Nanobody replacements against an antibiotic biosynthesis monooxygenase

The target was an antibiotic biosynthesis monooxygenase from Actinomycetes.

Target sequence: MPTVVATIWPKAEHRQAVVDVFRAVVPKVHEEDGCELYALHEADDRLVLVEQWTSGDALQAHLDGPTIVELNAGLNGRTERQADVVIMSPVPLGDPGKGVVVG

Starting nanobody, numbered sequentially along the chain: EVQLVESGGGLVQPGGSLRLSCAASGFTFSDSPMAWFRQAPGKEREGVSGIHTKNGSTYYADSVKGRFTISSDNAKNTVYLQMNSLRPEDTAVYYCARLEIEKNRYSYTFFNWYWGKGTLVTVSS

Backbone model:
Amino acid sequence: MPTVVATIWPKAEHRQAVVDVFRAVVPKVHEEDGCELYALHEADDRLVLVEQWTSGDALQAHLDGPTIVELNAGLNGRTERQADVVIMSPVPLGDPGKGVVVG
Amino acid sequence: EVQLVESGGGLVQPGGSLRLSCAASGFTFSDSPMAWFRQAPGKEREGVSGIHTKNGSTYYADSVKGRFTISSDNAKNTVYLQMNSLRPEDTAVYYCARLEIEKNRYSYTFFNWYWGKGTLVTVSS
Repeated sequence: MPTVVATIWPKAEHRQAVVDVFRAVVPKVHEEDGCELYALHEADDRLVLVEQWTSGDALQAHLDGPTIVELNAGLNGRTERQADVVIMSPVPLGDPGKGVVVG
Repeated sequence: EVQLVESGGGLVQPGGSLRLSCAASGFTFSDSPMAWFRQAPGKEREGVSGIHTKNGSTYYADSVKGRFTISSDNAKNTVYLQMNSLRPEDTAVYYCARLEIEKNRYSYTFFNWYWGKGTLVTVSS
């Protein structure tokens, strides 16, 4: 079950417009097979998605899917730099309820 | 080198149709996220429709859904945009675009869109 952290750096003047792109796209991603978590978070200079997928195949289908094309079209001209997507495997440690990301 | 060459633009009356073509080279066409964008004078370039050539999955902006159809022909390395029921607000330069993605074992990097030169569509009575 891959966990994903995706980071987007909106231009300051476009931060709300980028959030609005996610407002349109996030519900569609939640309907994709194998999406266990797709949760947008906000920090001072970036937005961060925390994601979980049931399998590598489900994640690949998402990355090859129409929501990725739609998202990146909506982000065009609105970010300081290219988005970064890190695909991770859990390293379970300690309490199972605290030591892994649960969706 | 990546090349995207649009054609098929022109002047058409409201309610008319046009078919845009985008001939592509310099990358693996059969596994590429591709899109059409448009830019009207004084406006931001906006996404119109996208397709992933690997599996044919598509999206459409709400403003064009039901009127425009994106498709690809992997044998000809070509993406098409069939535009029906055209309206004056569809007047714009239309750009074919390819999203560069680099993937490795632990990450994906989404590079910028690579753009064609554009083709002008004018919808006017």

All structures and outcomes here were computed, and none was measured in an experiment.

In the first round, the predicted effect of P33L with G50P was much weaker binding than in the starting design, the initial baseline. Binder Pro33 in CDR1 and Gly50 in CDR2 had only grazed target Val69, and afterwards the nanobody could not be placed reliably. Leucine may have crowded the site, or proline may have distorted the strand leading into CDR2.

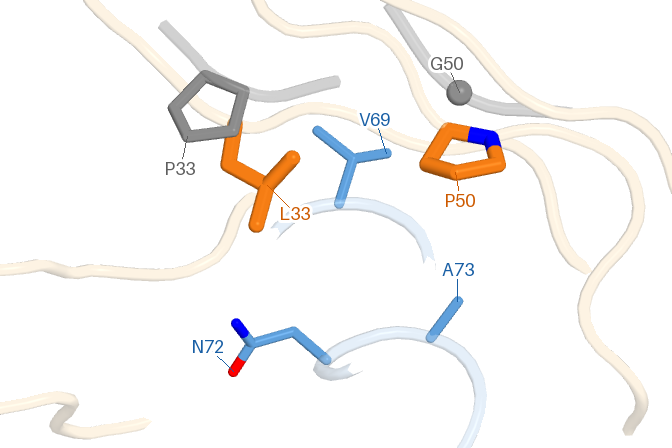
P33L and G50P near target Val69, Asn72 and Ala73, with old side chains in gray, new ones in orange and target residues in blue. These views use one predicted model apiece and draw its polar contacts as dashes; the text follows the consensus of the predictions, so the two can differ.

S57G, in CDR2, was predicted to be strongly affinity-enhancing and became part of the baseline. Serine had rested against target Pro66, whereas glycine hardly reached it. Binder His52 gained contact with target Val69, but binder Tyr108 lost its hold on target Val85 and Ile87. These contacts did not explain so large a gain.

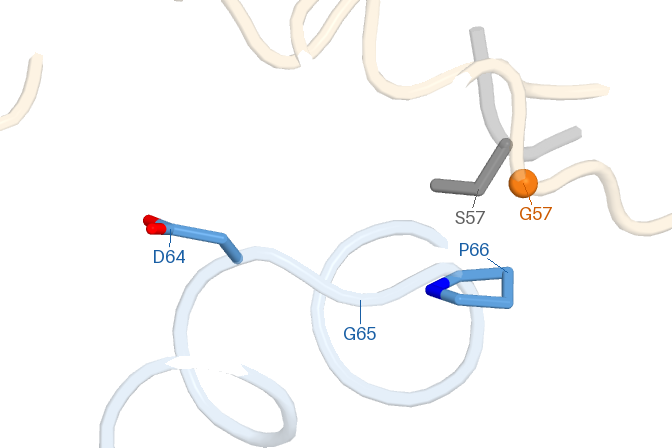
S57G beside target Asp64, Gly65 and Pro66.

Under H52Q, Y108R and T109I, predicted binding was better, and all three were carried forward. In CDR2, histidine had simply leaned on target Asp64 and Val69, while the glutamine amide added hydrogen bonds to the backbone of target Leu63, Asp64 and Gly65. In CDR3, Arg108 traded tyrosine's contacts with target Gln60 and Leu63 for a salt bridge to target Asp84 and contact with Val86.

The pose also shifted. Binder residue 109 left target Gln82 and, as isoleucine, nestled against target Leu63, Val85 and Ile87, making a backbone hydrogen bond to Val85. The backbone bond to target Ile87 passed from binder Tyr106 to Ser107. A hydrophobic side chain plausibly suited this greasy patch, though no single replacement could be credited.

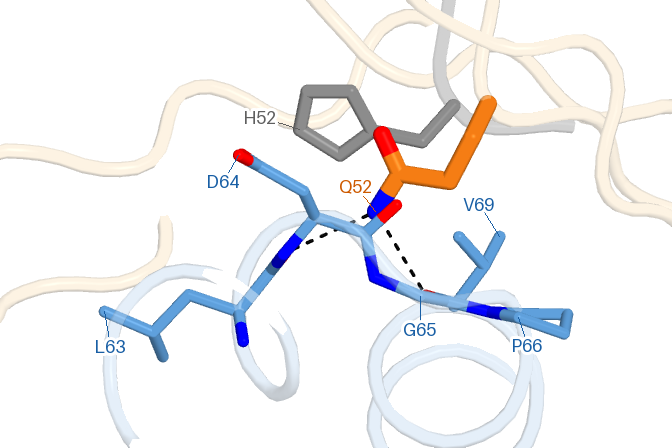
H52Q among target Leu63, Asp64, Gly65, Pro66 and Val69.

P33M with R108T reduced modelled target engagement relative to the new baseline. Methionine extended proline's contact with target Val69 to Asp64 and Ile68, but binder Gln52 lost two backbone hydrogen bonds, perhaps through crowding. Threonine also gave up the salt bridge to target Asp84. Either could have contributed, and neither was kept.

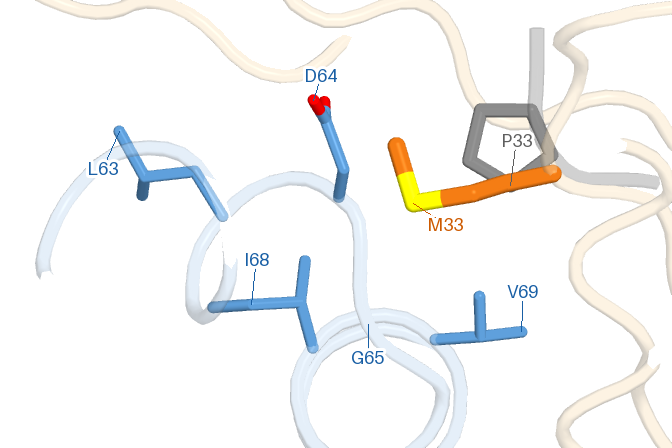
P33M near target Leu63, Asp64, Gly65, Ile68 and Val69.

Carrying Y59R, the binder formed a far weaker predicted interaction, so the CDR2 tyrosine stayed. Its ring had lain across target Val69, Glu70 and Ala73. Arginine made a salt bridge with Glu70, but left Val69 and Ala73 and brought a positive charge near target Lys28. The ion pair apparently could not make up for the ring.

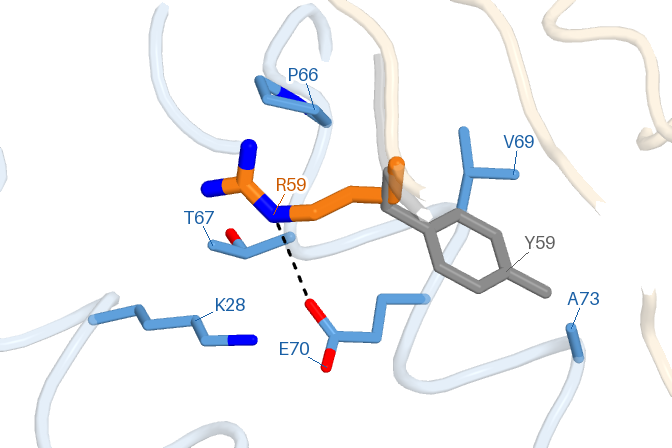
Y59R with target Lys28, Pro66, Val69, Glu70 and Ala73.

The computed effect of Q52E, Y59V and F110L was much weaker binding, and the baseline stood. Glutamate, which cannot donate hydrogen bonds as an amide does, lost all of Gln52's bonds to the target backbone and put a negative charge beside target Asp64. Val59 no longer reached target Val69 or Ala73, and Leu110 kept little of phenylalanine's contact with target Gln82. The blame could not be divided among them.

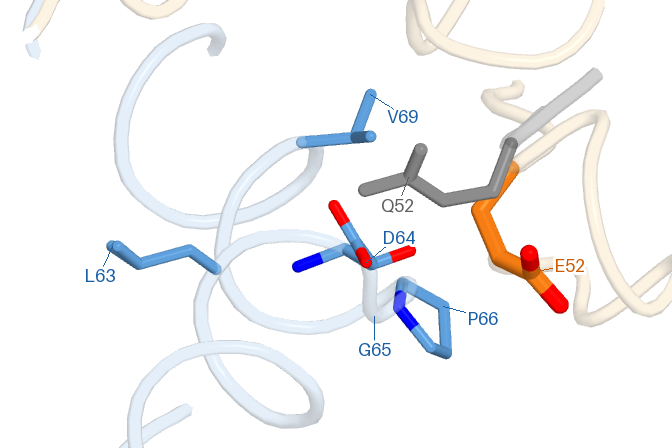
Q52E beside target Leu63, Asp64, Gly65, Pro66 and Val69.

G57L, R108G and N112S together came out affinity-neutral in the prediction and were not adopted. Leucine gained contact with target Pro66, glycine lost the salt bridge to target Asp84, and serine lost asparagine's hydrogen bond to target Gln82. Either those polar contacts were worth little, or the leucine offset their loss.

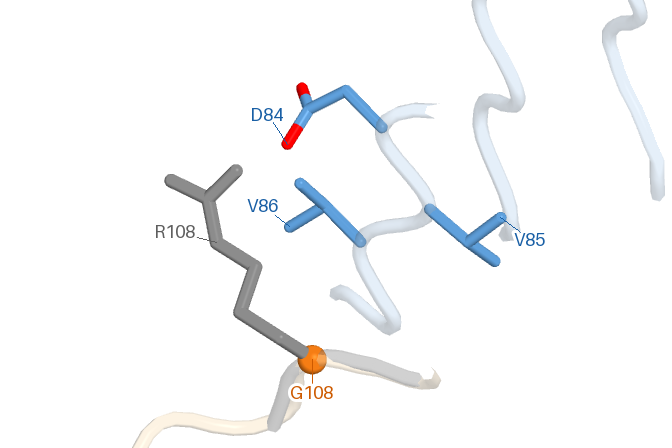
R108G next to target Asp84, Val85 and Val86.

Under F111L, in CDR3, predicted binding was worse, and phenylalanine was retained. Leucine preserved the backbone hydrogen bond to target Gln82 but lost the ring's contacts with target Ile68 and Asn72. Neighbouring binder Phe110 also came away from Gln82. Being hydrophobic was apparently not enough here without the ring's reach.

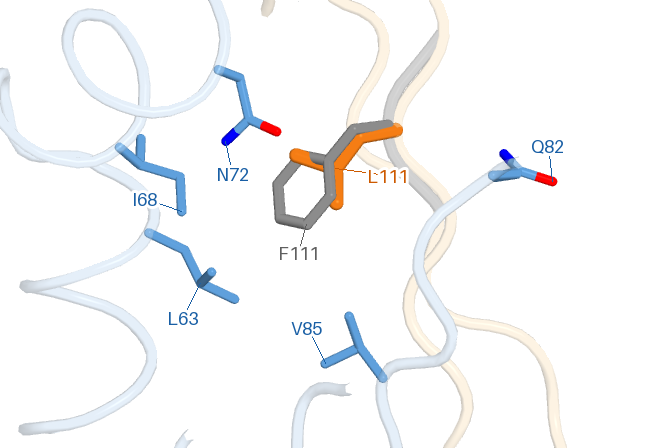
F111L among target Leu63, Ile68, Asn72, Gln82 and Val85.

With G57E, modelled engagement was comparable to the baseline, which kept its glycine. Glutamate made fuller contact with target Pro66 to no clear benefit. Since a long, charged side chain was tolerated, small size alone seemed unlikely to explain glycine's earlier advantage over serine.

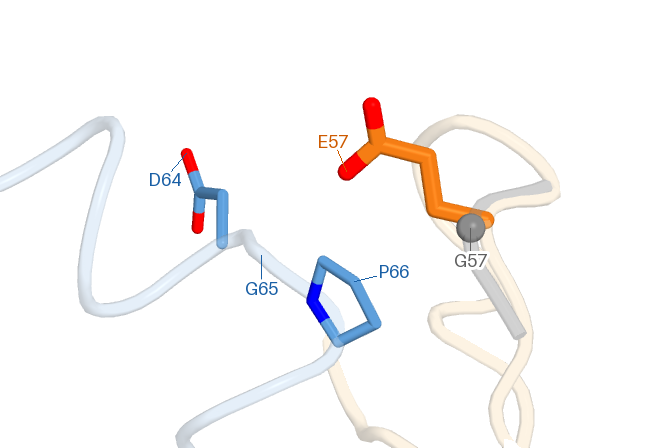
G57E beside target Asp64, Gly65 and Pro66.

Carrying A35R, in CDR1, the binder was expected to hold the target far more weakly, and alanine stayed. Where alanine had just brushed target Val69, arginine pressed against it and hydrogen-bonded to its backbone. Binder Gln52, however, lost contact with Val69 and its bonds to target Leu63 and Gly65. The bulky, charged side chain probably disturbed a better arrangement than it created.

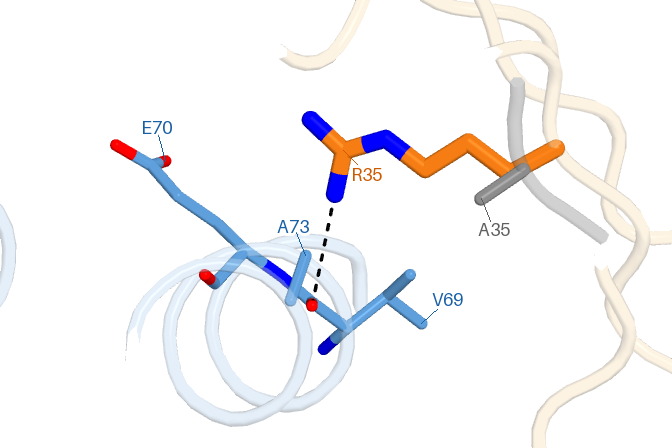
A35R near target Val69, Glu70 and Ala73.

The predicted effect of P33A with K103I was stronger binding, and the pair joined the baseline. Alanine made less contact with target Val69 than proline had. In CDR3, isoleucine exchanged lysine's hydrogen bond to target Gln60 for nonpolar contact with target Ile87, and binder Ile101 settled against target Leu63. Fuller coverage of this hydrophobic patch may have outweighed the contacts that binder Phe110 and Asn112 lost with target Gln82, although neither replacement was tested alone.

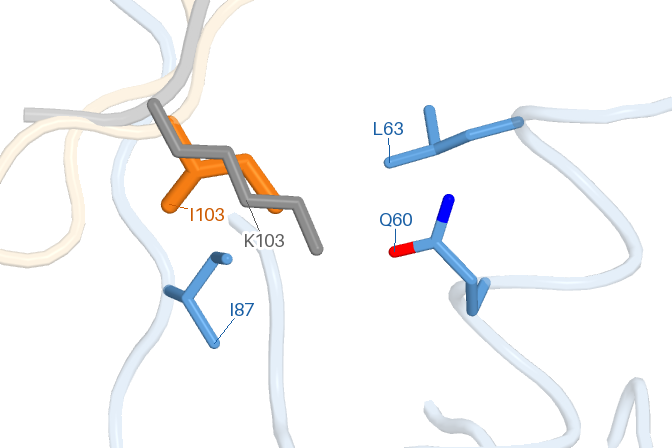
K103I with target Gln60, Leu63 and Ile87.

T58S with W113Y was classed as neutral for predicted affinity, leaving the baseline unchanged. Binder residue 58 only skimmed target Pro66 in either form. Trp113 had lain against target Asn72 and Ala73, while tyrosine hydrogen-bonded to the backbone of both and touched Asn72 and Asn76. Either aromatic side chain seemed to serve.

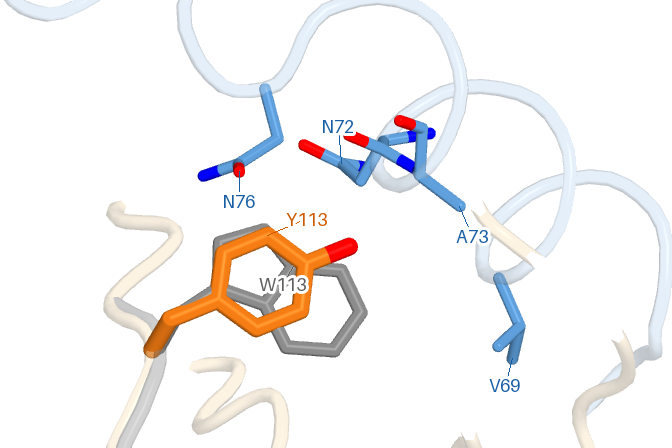
W113Y alongside target Val69, Asn72, Ala73 and Asn76.

Under T58V, S107I and I109K, computed binding was worse, and all three were dropped. Val58 remained peripheral, but Ile107 lost serine's backbone hydrogen bond and close contact with target Ile87. Lys109 kept the backbone bond to target Val85 yet no longer touched target Leu63, which binder Ile101 also left. A charge probably suited this nonpolar patch poorly, though the change at 107 could have mattered as much.

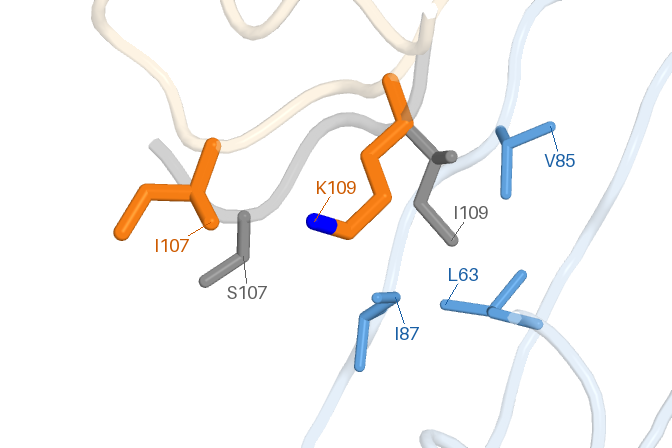
I109K and S107I near target Leu63, Val85 and Ile87.

Q52N with Y59R sharply reduced modelled engagement and was discarded. The shorter asparagine bonded to the backbone of target Asp64 in place of Leu63 and Gly65. Arginine abandoned tyrosine's contacts with target Val69 and Glu70 for Pro66. Y59R had already been very costly alone, making it the likelier cause.

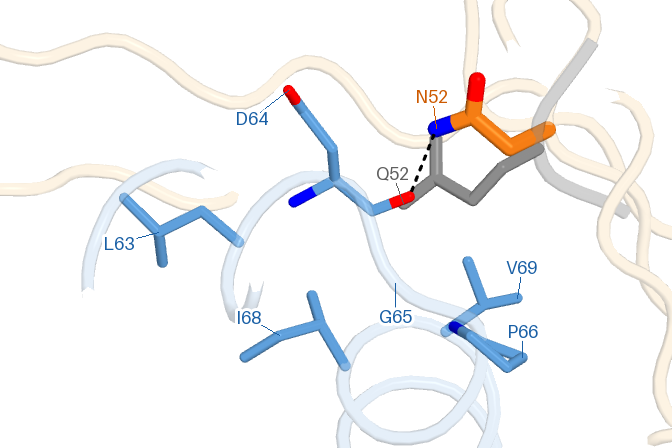
Q52N with target Leu63, Asp64, Gly65, Pro66, Ile68 and Val69.

Carrying Q52N and T58A, the binder roughly matched the baseline's predicted interaction and did not replace it. Asparagine again bonded to the backbone of target Asp64, and alanine, like threonine, scarcely met target Pro66. This pointed further to Arg59 as the previous round's problem, and suggested that either amide could work at binder position 52.

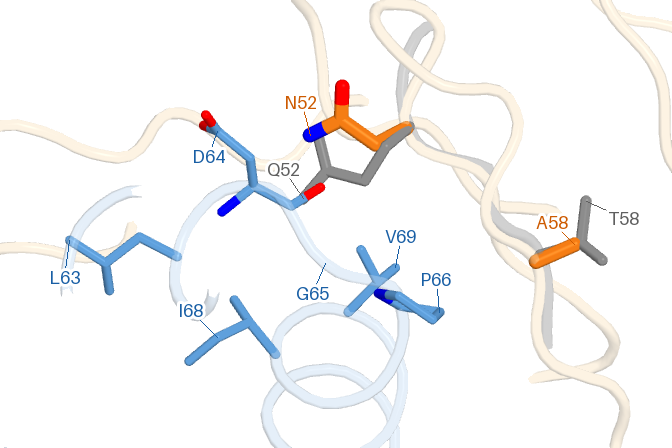
Q52N and T58A, shown with target Leu63, Asp64, Gly65, Pro66, Ile68 and Val69.

The expected effect of N55E with L99Y was much weaker binding, so neither was kept. In CDR3, tyrosine expanded leucine's contact with target Asn72 to Ile68 and Val69 and added hydrogen bonds. In CDR2, however, glutamate lost asparagine's bond to the backbone of target Asp64. Binder Gln52 also lost its bond to target Leu63, and binder Glu44 its salt bridge with target Arg78. An acid near Asp64 or crowding by the ring could each have been responsible.

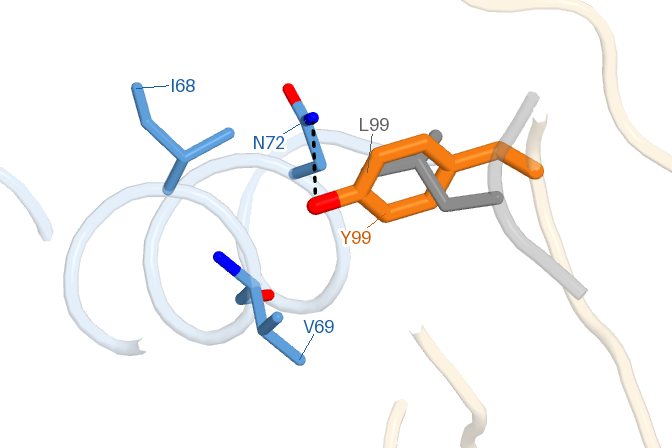
L99Y against target Ile68, Val69 and Asn72.

Y59F was predicted to be affinity-neutral, and the baseline kept tyrosine. Phenylalanine made the same contacts with target Val69 and Glu70, suggesting that the ring did the work and the hydroxyl added little.

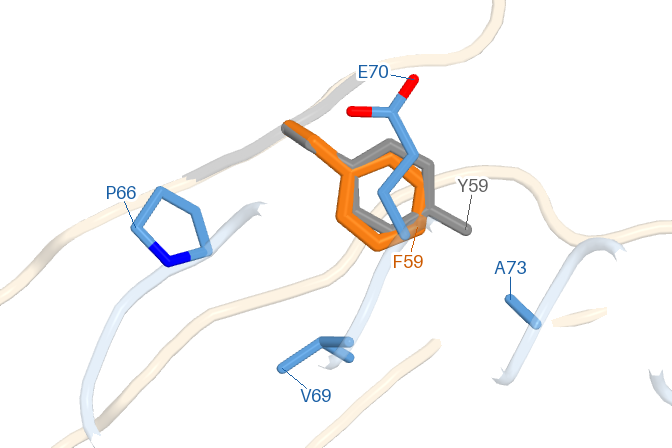
Y59F beside target Pro66, Val69, Glu70 and Ala73.

Under G57D, I103V and I109H, predicted binding was worse, and the baseline held. Aspartate gained contact with target Pro66, but the shorter Val103 no longer reached target Ile87. His109, like lysine before it, kept the backbone bond to target Val85 while losing Leu63. Thinner hydrophobic coverage was a plausible cause, though no replacement was isolated.

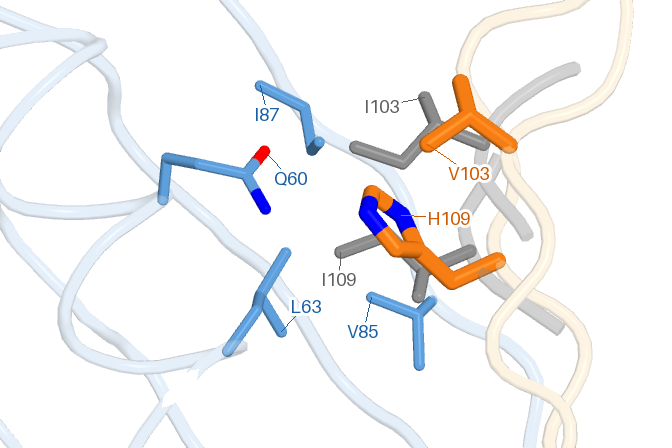
I109H and I103V near target Gln60, Leu63, Val85 and Ile87.

F111N with W113P greatly reduced modelled engagement and was not adopted. The two CDR3 rings had covered target Ile68, Asn72 and Ala73, and without them no dependable binding arrangement emerged. Lost aromatic surface, proline's constraint on the backbone, or both could have accounted for this.

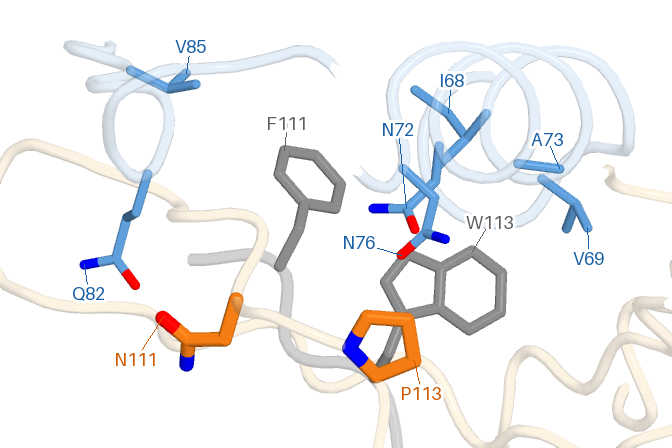
F111N and W113P with target Ile68, Val69, Asn72, Ala73, Asn76, Gln82 and Val85.

The best design overall carried P33A, H52Q, S57G, K103I, Y108R and T109I. It was predicted to bind far better than the starting nanobody, with a confidently modelled interface.

Final sequence: EVQLVESGGGLVQPGGSLRLSCAASGFTFSDSAMAWFRQAPGKEREGVSGIQTKNGGTYYADSVKGRFTISSDNAKNTVYLQMNSLRPEDTAVYYCARLEIEINRYSRIFFNWYWGKGTLVTVSS

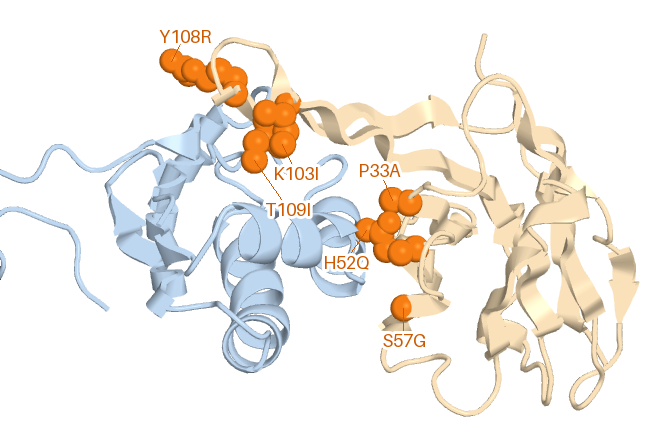
The final complex, with the target in pale blue, the binder in pale orange and side chains that differ from the start as orange spheres.

For this target, the predictions favored hydrophobic coverage of its Leu63, Val85 and Ile87, supplied by binder isoleucines 101, 103 and 109, alongside backbone hydrogen bonds from binder residues 107 and 109. Along the target helix from Ile68 to Ala73, they favored aromatic rings: tyrosine or phenylalanine at binder position 59, phenylalanine at 111, and tryptophan or tyrosine at 113. The target backbone from Leu63 to Gly65 appeared best served by neutral amides at binder positions 52 and 55. Glycine beat serine at 57, although glutamate did about as well. Position 58 seemed tolerant, and the salt bridge from binder Arg108 was not shown to be essential.

The predictions argued against arginine at binder positions 35 and 59 and against leucine at 111. Less certainly, because these came only in combinations, they disfavored larger side chains at 33, acids at 52 and 55, lysine or histidine at 109, tyrosine at 99, and proline at 50 or 113. An added salt bridge or hydrogen bond generally did not pay off in the models when existing contacts were lost along the way.